# Reading an Antibody Interface: A Thioredoxin Family Protein from Nitrospirota

## Arg74 and its surroundings

Arg74 of the target was the landmark of this site. It sat on a helix, offering a long, positively charged side chain to one part of the antibody and its backbone to another. Around it lay Asp70, Gln71 and Met73 on the same helix, then Phe75, and beyond that a hydrophobic patch formed by Leu11, Phe75 and Phe86, bordered by Gly90.

The target is a thioredoxin family protein from a Nitrospirota bacterium, and the sequence may be one domain of it. The binder is an antibody Fv, made of VH and VL. Every structure and every verdict on binding below was computed; nothing was measured at the bench.

Target sequence: MAEEIVWGKSLRSALEQARTGNKLVLVAFLSRECEACIKMNKCTLITESVREYIKKYFVPVKYESGKDSDQFMRFGVTEKPAVIVFDSAGNEILRKIGYFEPGIFIEKLEKARKKAAHKAVRQ

Starting design: VH: QVQLVQSGAEVKKPGSSVKVSCKASGDTFRVPIVSWVRQAPGQGLEWMGGILRSDGETNYAPKFQDTVTITADKSTNTVYMEMRSLRSEDTAVYYCASIPGRGSSGAFLAPWGQGTLVTVSS VL: QSALTQPASVSGSPGQSITISCTGTSSDSGRNNYVSWYQQHPGKAPKLMIFDVSKRPSGVSNRFSGSKSGNTASLTISGLQVEDEADYYCSSGNIVILTWVFGGGTKLTVL

The two are predicted to dock like this:
């Protein structure tokens, strides 16, 4: 069985890990009940290509609807599923709402990495 | 709609401490982040620090990191700012201000408390 | 740390338009993406006038507008009125790392 993504529980810890590991932070906002969230888990996040891409370049964090309602409010997330990418300094790089097929999701994540790399060079 | 009501003015001696409260009232729905901002007489606004009320996570401006502690009491919807080792230069109006937690920016401050004058004199 | 630079003062006559600038350093470029502006009359708490660079809260006159070009945000007040005389501050912040910074403030005098 392929391993699932090992989601972190704390954005603060993820930012520190990203800093030391020269990675970005991927925050997923999900629900066990949302149909699109279930599809995201079963059709995209389970795939080896997505899991390996995330493992290589990101520190993943998950917030669950209901349990983590304060975090949904903090980031203004009203629709699920959603993902937000931050650099290790906490700057928002990319925000996407809804379901994405595996290849398209990887394309979105790669766009975020390129945007973060461009910003780092200019500093 | 949320209102922020602060504790009353204080007169303090150098070397002592002060603890200012900021209570959220009105619509009791969440105020996720509270910031503290001070303003010395005739001077500009200076950010001191902020707190995420859900878990007590804080961050402080470097100038205040060693002398200021911000805490929250979720049961009373109150945030506190304590400043230690007061100096006469700490005489200022101290404001709390909320972050409403809407949208991706969420970076603006509204509403503001009425301010609390802290006077530090010998 | 990061600083936002504003002119110390600006003046105008009733009916004129004025602009107040707020400039970050190149290291502050990302922070200026979320600039907000505050008006403060003597003895009163600051009042939010502009957020997210250019958006007005409900109840703020459309005489107030905001914009940004490069590292510089601008607050423009058209049709100046005597009650616009106040101190004006720009600010930027980051809700992820819980950090905010203010400009030094600009005193607007209406002559």
């Amino acid at each position: 069985m392929a391993e699932e993504i090992v989601w972190g529980k704390s954005l603060r810890s993820a930012l520190e890990q990203a800093r030391t590991g020269n990675k970005l932070v991927l925050v997923a906002f999900l629900s066990r009940e949302c149909e699109a969230c279930i599809k995201m888990n079963k059709c995209t996040l389970i795939t080896e290509s997505v899991r390996e891409y995330i493992k290589k370049y990101f520190v993943p964090v998950k917030y669950e609807s209901g349990k983590d309602s304060d975090q949904f409010m903090r980031f203004g997330v009203t629709e699920k599923p959603a993902v937000i990418v931050f650099d290790s300094a906490g700057n928002e790089i990319l925000r996407k709402i809804g379901y994405f097929e595996p290849g398209i999701f990887i394309e979105k994540l790669e766009k975020a990495r390129k945007k973060a790399a461009h910003k780092a060079v200019r500093q | 709609q949320v209102q922020l009501v602060q504790s009353g003015a204080e007169v303090k001696k150098p070397g002592s401490s002060v603890k200012v409260s900021c209570k959220a009232s009105g619509d009791t729905f969440r105020v996720p982040i509270v910031s503290w901002v001070r303003q010395a007489p005739g001077q500009g606004l200076e950010w001191m620090g902020g707190i995420l009320r859900s878990d007590g996570e804080t961050n402080y401006a470097p100038k205040f990191q060693d002398t200021v502690t911000i805490t929250a009491d979720k049961s009373t919807n109150t945030v506190y700012m304590e400043m230690r080792s007061l100096r006469s230069e700490d005489t200022a109006v101290y404001y709390c201000a909320s972050i409403p937690g809407r949208g991706s920016s969420g970076a603006f401050l509204a509403p503001w408390g009425q301010g609390t004058l802290v006077t530090v004199s010998s | 740390q990061s600083a936002l630079t504003q002119p110390a003062s600006v003046s105008g006559s009733p009916g004129q338009s004025i602009t107040i600038s707020c400039t970050g350093t190149s290291s502050d470029s990302g922070r200026n993406n979320y600039v907000s502006w505050y008006q403060q009359h003597p003895g009163k708490a600051p009042k939010l006038m502009i957020f997210d660079v250019s958006k007005r809260p409900s109840g703020v006159s459309n005489r107030f507008s905001g914009s940004k070009s490069g590292n510089t945000a601008s607050l423009t007040i058209s049709g100046l009125q005597v009650e616009d005389e106040a101190d004006y501050y720009c600010s930027s912040g980051n809700i992820v790392i819980l950090t905010w910074v203010f400009g030094g403030g600009t005193k607007l005098t209406v002559l």

Residues are numbered sequentially along each chain, not by an antibody scheme.

In the starting model, VH lay over the helix: Phe29 against Met73, Leu52 against Arg74, Ser54 against Asp70, and Glu57 against Arg12. VL contributed its CDR3. The Asn94 side chain hydrogen-bonded to the backbone of Gly90, while Ile95 and Val96 each made a backbone hydrogen bond to Arg74. Ile95 also covered Arg74 and Phe75, and Val96 filled the patch of Leu11, Phe75, Phe86 and Gly90. This design was the first lead.

## VH CDR1 and the tip of VL CDR3

The first mutation was VH arginine 30 to leucine, in CDR1, where the arginine only grazed Met73. The arginine 30 to leucine variant binds the target about equally, probably, so the lead stayed. Leu30 rested more fully on Met73. That is reasonable for two hydrophobic side chains, but the added contact brought no predicted gain.

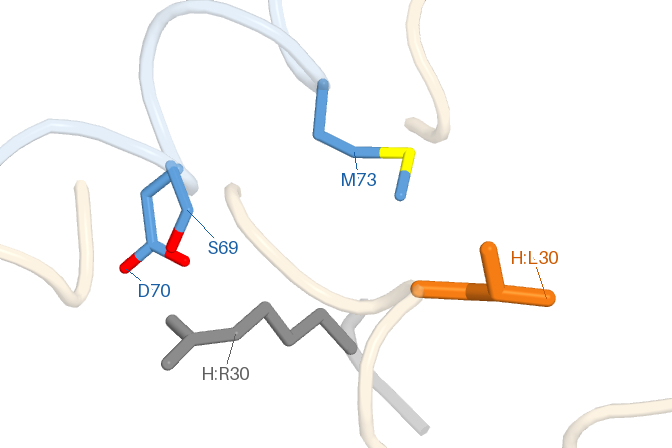
VH arginine 30 (gray) to leucine (orange), with target residues Ser69, Asp70 and Met73 in blue. Here and below, any dashes link polar atoms that lie close in one sampled model; a bond that most other predictions lack is treated as absent in the text.

Next came VL isoleucine 95 to valine. Ile95 covered Arg74 and Phe75 and held Arg74 through its own backbone. The isoleucine 95 to valine variant was predicted to keep its affinity, and the lead was unchanged. Val95 kept the backbone bond and the contact with Phe75 but lost its side-chain contact with Arg74; VH Phe29 also came away from Met73. Valine is slightly smaller yet still hydrophobic, which may be why so little changed overall.

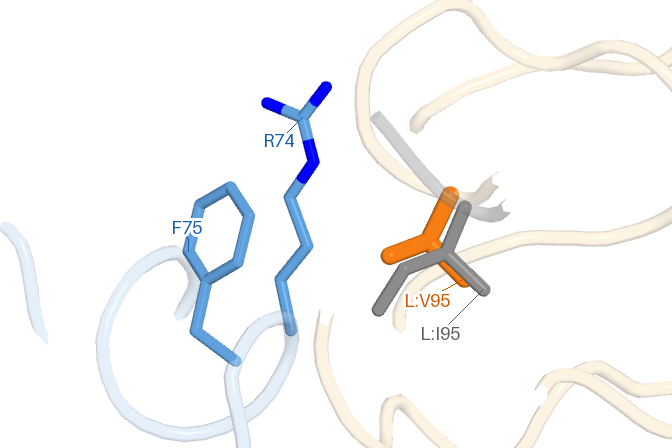
VL isoleucine 95 to valine, with target residues Arg74 and Phe75.

## The hydrophobic patch under VL CDR3

Two VL mutations were then made together: asparagine 94 to glycine and valine 96 to proline. Asn94 supplied the side-chain hydrogen bond to Gly90, and Val96 filled the patch. Asparagine 94 to glycine with valine 96 to proline vs. the current lead, in predicted binding: a large advantage to the lead, which was kept. The model gave no reliable placement for either new residue. Glycine has no side chain to replace the lost hydrogen bond, and proline cannot donate a backbone one, so either change could have hurt; the pair does not say which did.

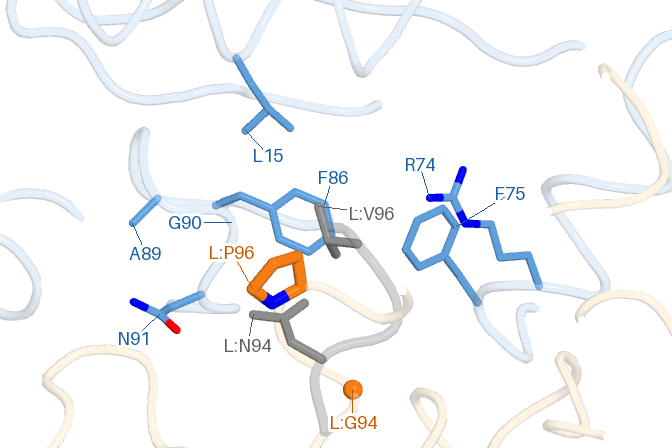
VL asparagine 94 to glycine and valine 96 to proline, laid onto the earlier design's pose, near target residues Phe75, Phe86 and Gly90.

The following variant paired VH glycine 103 to proline with VL valine 96 to isoleucine. Gly103, in CDR3 of VH, only brushed Phe75 and Gly76; Val96 was the patch residue just described. In this double variant, recognition of the target was predicted to be poorer, and the lead stood. Neither new residue could be placed with confidence. Isoleucine is as greasy as valine but larger, so crowding is one possibility; the proline is another.

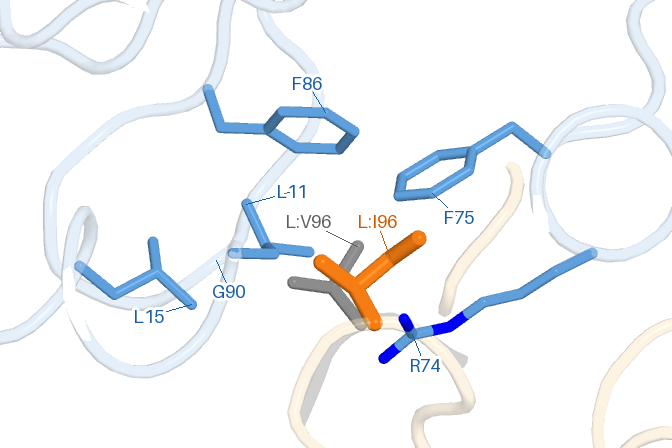
VL valine 96 to isoleucine, with target residues Leu11, Arg74, Phe75, Phe86 and Gly90.

Valine 96 of VL was next changed alone, to glutamate, at the same contacts with Leu11, Phe75, Phe86 and Gly90. The binder was altered by valine 96 to glutamate, and its predicted grip on the target was thereby greatly loosened. The lead was retained. No dependable pose emerged for Glu96. Here a single mutation carried the whole effect, and the likely reason is that a negative charge was poorly suited to a mostly hydrophobic patch.

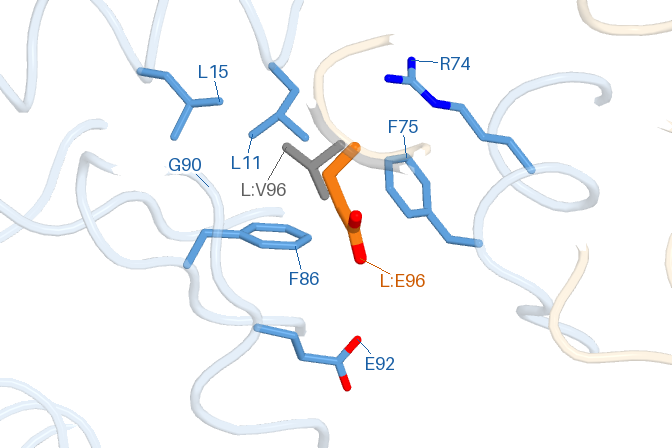
VL valine 96 to glutamate, with target residues Leu11, Arg74, Phe75, Phe86 and Glu92.

## The rim: VH CDR3 and VL CDR1

At the rim, VH serine 104 to phenylalanine was combined with VL glycine 30 to glutamine. Ser104 lightly touched Glu92 and Arg95, and Gly30 lightly touched Lys119. This variant should bind the target as well as the current lead, by prediction, and the lead remained. Neither Phe104 nor Gln30 settled into a lasting contact with the target. Since the original residues had contributed little contact, there was perhaps little to lose.

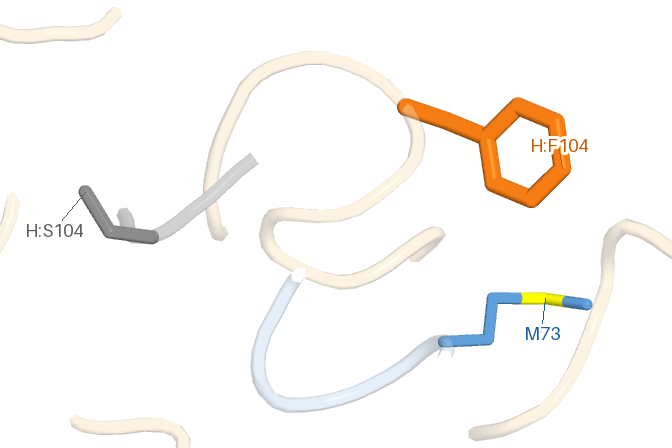
VH serine 104 to phenylalanine near target residue Met73, with the old binder laid onto the new pose.

Another pair joined VH glycine 103 to leucine with VL isoleucine 95 to glutamate. Gly103 skimmed Phe75 and Gly76, while Ile95 covered Arg74 and Phe75. The variant binds the target worse, probably, and was set aside. Neither substitution had a trustworthy modelled position. Glutamate gives up the hydrophobic surface that Ile95 offered Phe75, a plausible cost, though the leucine cannot be cleared of blame.

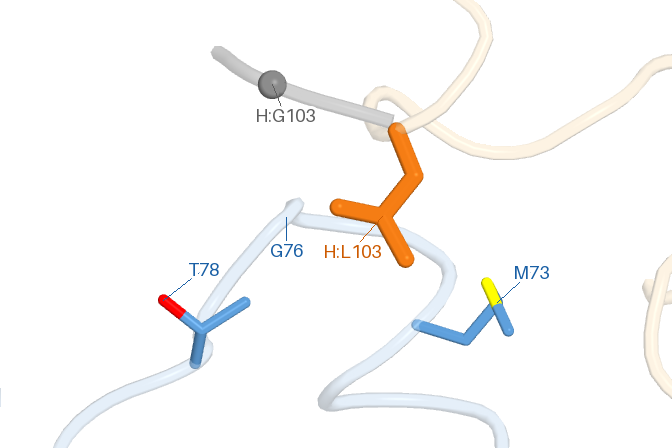
VH glycine 103 to leucine, with target residues Met73, Gly76 and Thr78.

## The helix face: VH CDR1 and CDR2

Attention moved to the helix with VH arginine 30 to serine and leucine 52 to phenylalanine. Arg30 grazed Met73; Leu52, in CDR2, lay against Arg74. The double variant was predicted to lose much of its affinity, leaving the lead in place. Neither new side chain was confidently positioned. The earlier contacts do not explain so large a drop, and the pair does not assign it to one residue.

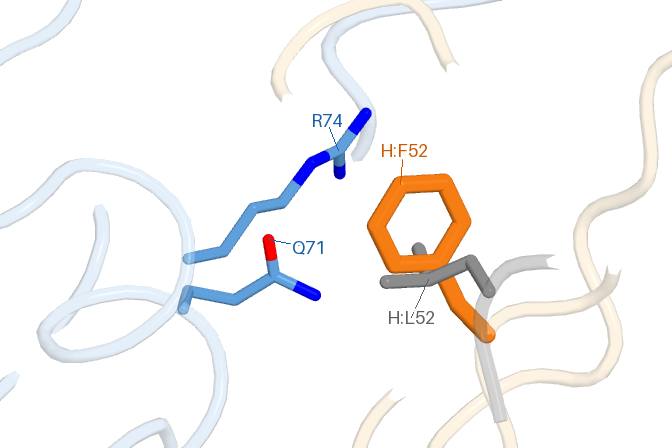
VH leucine 52 to phenylalanine, with target residues Gln71 and Arg74.

Leucine 52 to phenylalanine then returned with a different partner, VH proline 32 to leucine. Pro32 had merely grazed Met73, and Leu52 still covered Arg74. Proline 32 to leucine with leucine 52 to phenylalanine vs. the current lead, in predicted binding: advantage to the variant, which became the new lead. Leu32 now lay on Asp70 and Met73, and Phe52 spread over Asp70, Gln71 and Arg74. VH Glu57 also gained a salt bridge with Arg74. Larger side chains probably covered more of the helix, but the credit belongs to the pair.

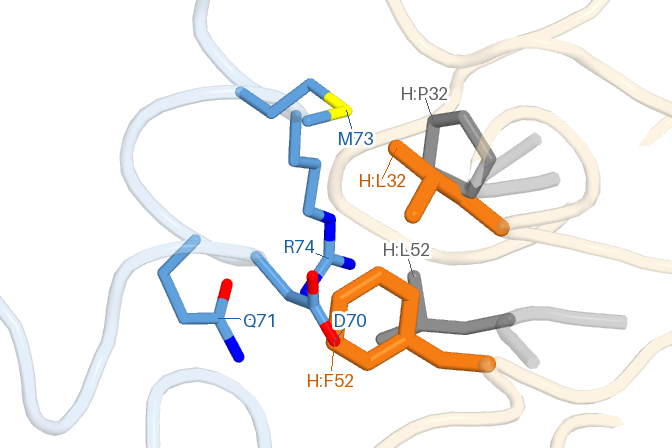
VH proline 32 to leucine and leucine 52 to phenylalanine, with target residues Asp70, Gln71, Met73 and Arg74.

From that lead, VH phenylalanine 29 was changed to lysine and aspartate 55 to glutamate. Phe29 had rested on Met73, and Asp55 had just reached Gln71. In this double variant, recognition of the target was predicted to be better, and it was carried forward as the lead. Lys29 only skimmed Met73, whereas Glu55 hydrogen-bonded to Gln71, despite sitting near the like-charged Asp68. VH Ser54 also gained a hydrogen bond to Asp70. Glutamate's extra length may have helped it reach Gln71; the share due to Lys29 is unknown.

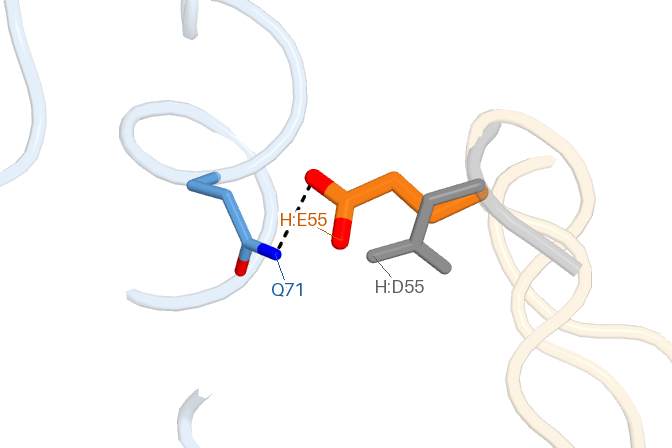
VH aspartate 55 to glutamate, with target residue Gln71.

The next variant took VH leucine 32 to glutamine and VL arginine 31 to tyrosine. Leu32 by now lay against Asp70, Met73 and Arg74; Arg31 slightly touched Asn91. The binder was altered by this pair, and its predicted grip on the target was thereby loosened, so the lead held. Gln32 kept all three neighbors and even added a hydrogen bond to Asp70, while Tyr31 found no stable contact. The contacts alone do not account for the loss; one possibility is that a polar side chain suited Met73 less well.

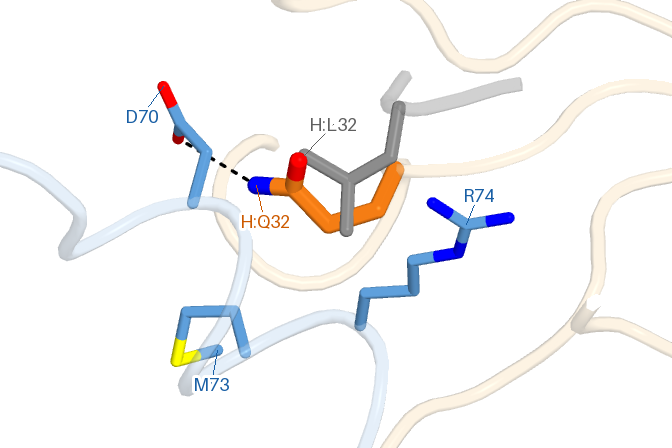
VH leucine 32 to glutamine, with target residues Asp70, Met73 and Arg74.

## Rim and helix revisited

Two VL CDR1 mutations followed, serine 26 to leucine and glycine 30 to serine. Ser26 had no lasting contact, and Gly30 slightly touched Asn91 and Lys119. The variant should bind the target as well as the current lead, by prediction, and the lead was kept. Neither new residue made a steady contact, consistent with a region that adds little.

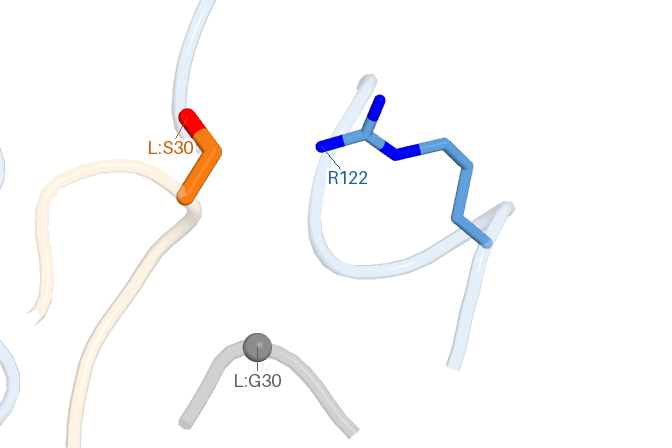
VL glycine 30 to serine near target residue Arg122, with the old binder laid onto the new pose.

VH leucine 32 to glutamine came back, now with VL asparagine 94 to threonine. Leu32 covered Asp70, Met73 and Arg74, and the Asn94 side chain held the backbone of Gly90. The variant binds the target far worse, probably, and the lead survived. Gln32 lost Arg74, and Thr94 only skimmed Gly90, its hydrogen bond gone. A new bond from VH Ser105 to Glu92 evidently did not compensate. The shorter threonine may not have replaced what asparagine supplied, but the two mutations remain entangled.

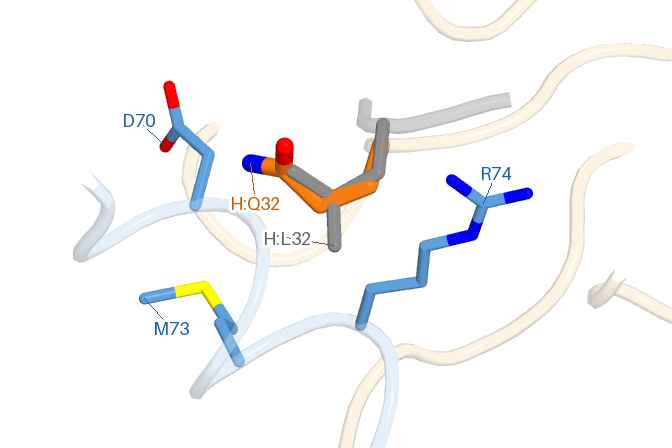
VH leucine 32 to glutamine, the VH half of this pair, with target residues Asp70, Met73 and Arg74.

In VH CDR2, threonine 58 and asparagine 59 were both changed to glutamine. Thr58 made a backbone hydrogen bond to Arg12, and Asn59 grazed the same residue. The double variant was predicted to keep its affinity, and the lead did not change. Both contacts persisted. A bond made by the binder's backbone can outlast a change of side chain, which probably explains the tolerance.

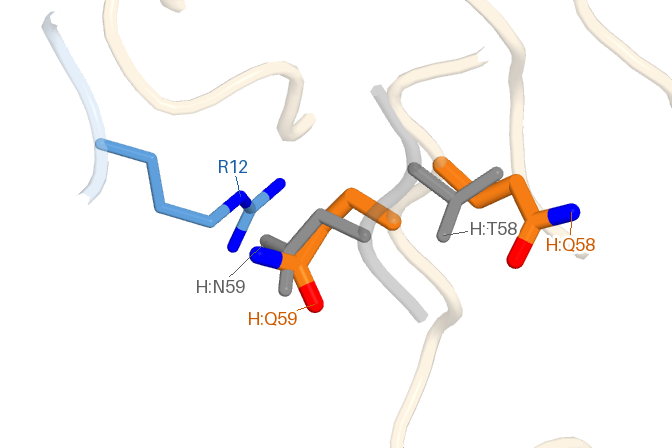
VH threonine 58 and asparagine 59, both to glutamine, with target residue Arg12.

VH leucine 32 to isoleucine was then joined to phenylalanine 52 to proline. Leu32 covered Asp70, Met73 and Arg74; Phe52 covered Asp70, Gln71 and Arg74. Leucine 32 to isoleucine with phenylalanine 52 to proline vs. the current lead, in predicted binding: advantage to the lead, which remained. Ile32 kept Met73 and Arg74, but Pro52 only grazed Arg74, and VL Val96 lost Leu11. A new salt bridge from VH Arg53 to Asp70 and a contact from VL Ile97 to Ala89 did not offset this. Losing the broad aromatic surface is a likely cause, though isoleucine may have contributed.

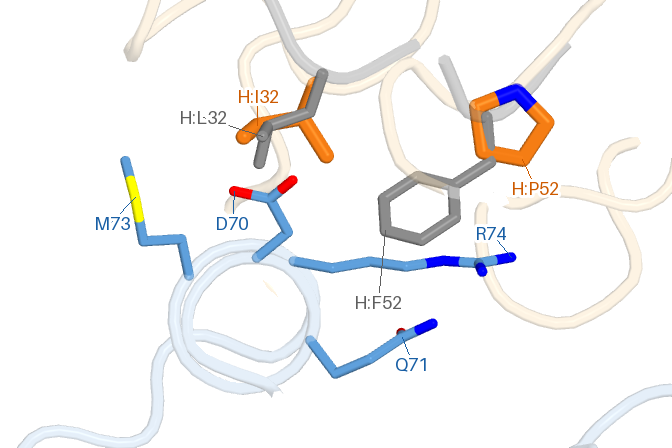
VH leucine 32 to isoleucine and phenylalanine 52 to proline, with target residues Asp70, Gln71, Met73 and Arg74.

## The patch revisited

VL valine 96 was changed alone once more, this time to threonine, where valine touched Leu11, Phe75, Phe86 and Gly90 and bonded to Arg74 through its backbone. In the valine 96 to threonine variant, recognition of the target was predicted to be better, and it became the lead. Thr96 kept every one of those contacts. Threonine is close to valine in size, which fits its easy accommodation, but the contacts do not show where the gain came from.

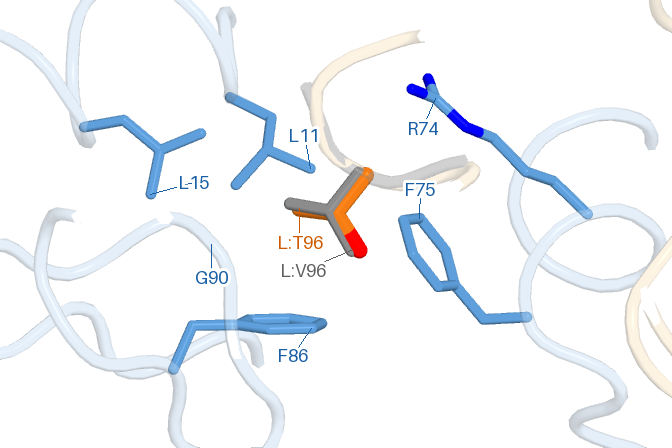
VL valine 96 to threonine, with target residues Leu11, Arg74, Phe75, Phe86 and Gly90.

## The assembled interface

The best design carried five mutations: lysine 29, leucine 32, phenylalanine 52 and glutamate 55 in VH, and threonine 96 in VL. It was predicted to bind far better than the starting design.

Final design: VH: QVQLVQSGAEVKKPGSSVKVSCKASGDTKRVLIVSWVRQAPGQGLEWMGGIFRSEGETNYAPKFQDTVTITADKSTNTVYMEMRSLRSEDTAVYYCASIPGRGSSGAFLAPWGQGTLVTVSS VL: QSALTQPASVSGSPGQSITISCTGTSSDSGRNNYVSWYQQHPGKAPKLMIFDVSKRPSGVSNRFSGSKSGNTASLTISGLQVEDEADYYCSSGNITILTWVFGGGTKLTVL

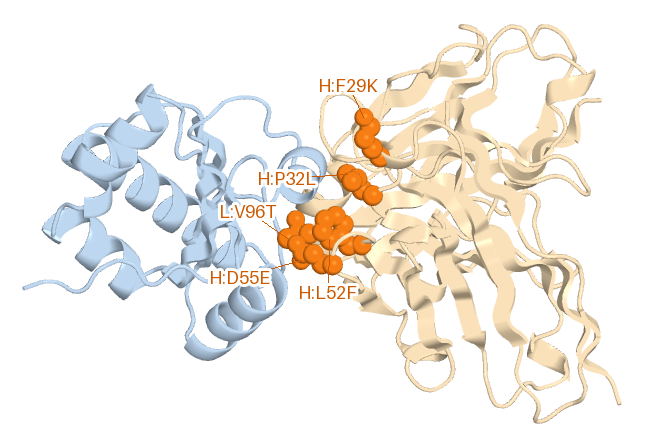
The whole final complex, target in pale blue and binder in pale orange, with side chains that differ from the start as orange spheres.

## What this target wants from a binder

The predictions favor a binder that covers the helix around Arg74 with VH and fills the neighboring patch with VL. At VH 32 and 52, they favor leucine and phenylalanine together, spread over Asp70, Gln71, Met73 and Arg74. Glutamine at 32, and isoleucine at 32 with proline at 52, were predicted to be weaker, always in combinations. Phenylalanine 52 was no guarantee either, since it also appeared in a poor pair with serine 30.

Acidic side chains suited the polar edge of the helix in the model: VH Glu57 paired with Arg74, and Glu55 reached Gln71. VH Arg102, never altered, bonded to Arg74 backbone to backbone, lay on Phe75 and formed a salt bridge with Glu92, so it looks worth keeping.

In VL CDR3, the predictions favor a small, uncharged residue at 96, with threonine ahead of valine. Glutamate there is the clearest thing to avoid, because it was tested alone. Proline and isoleucine also look doubtful, but each came with a second mutation. At 95, isoleucine or valine appears suitable and glutamate risky; at 94, asparagine is the prudent choice, as both replacements came in much weaker pairs. The VL CDR1 rim seems to matter least: changes at 26 and 30 left predicted binding about level.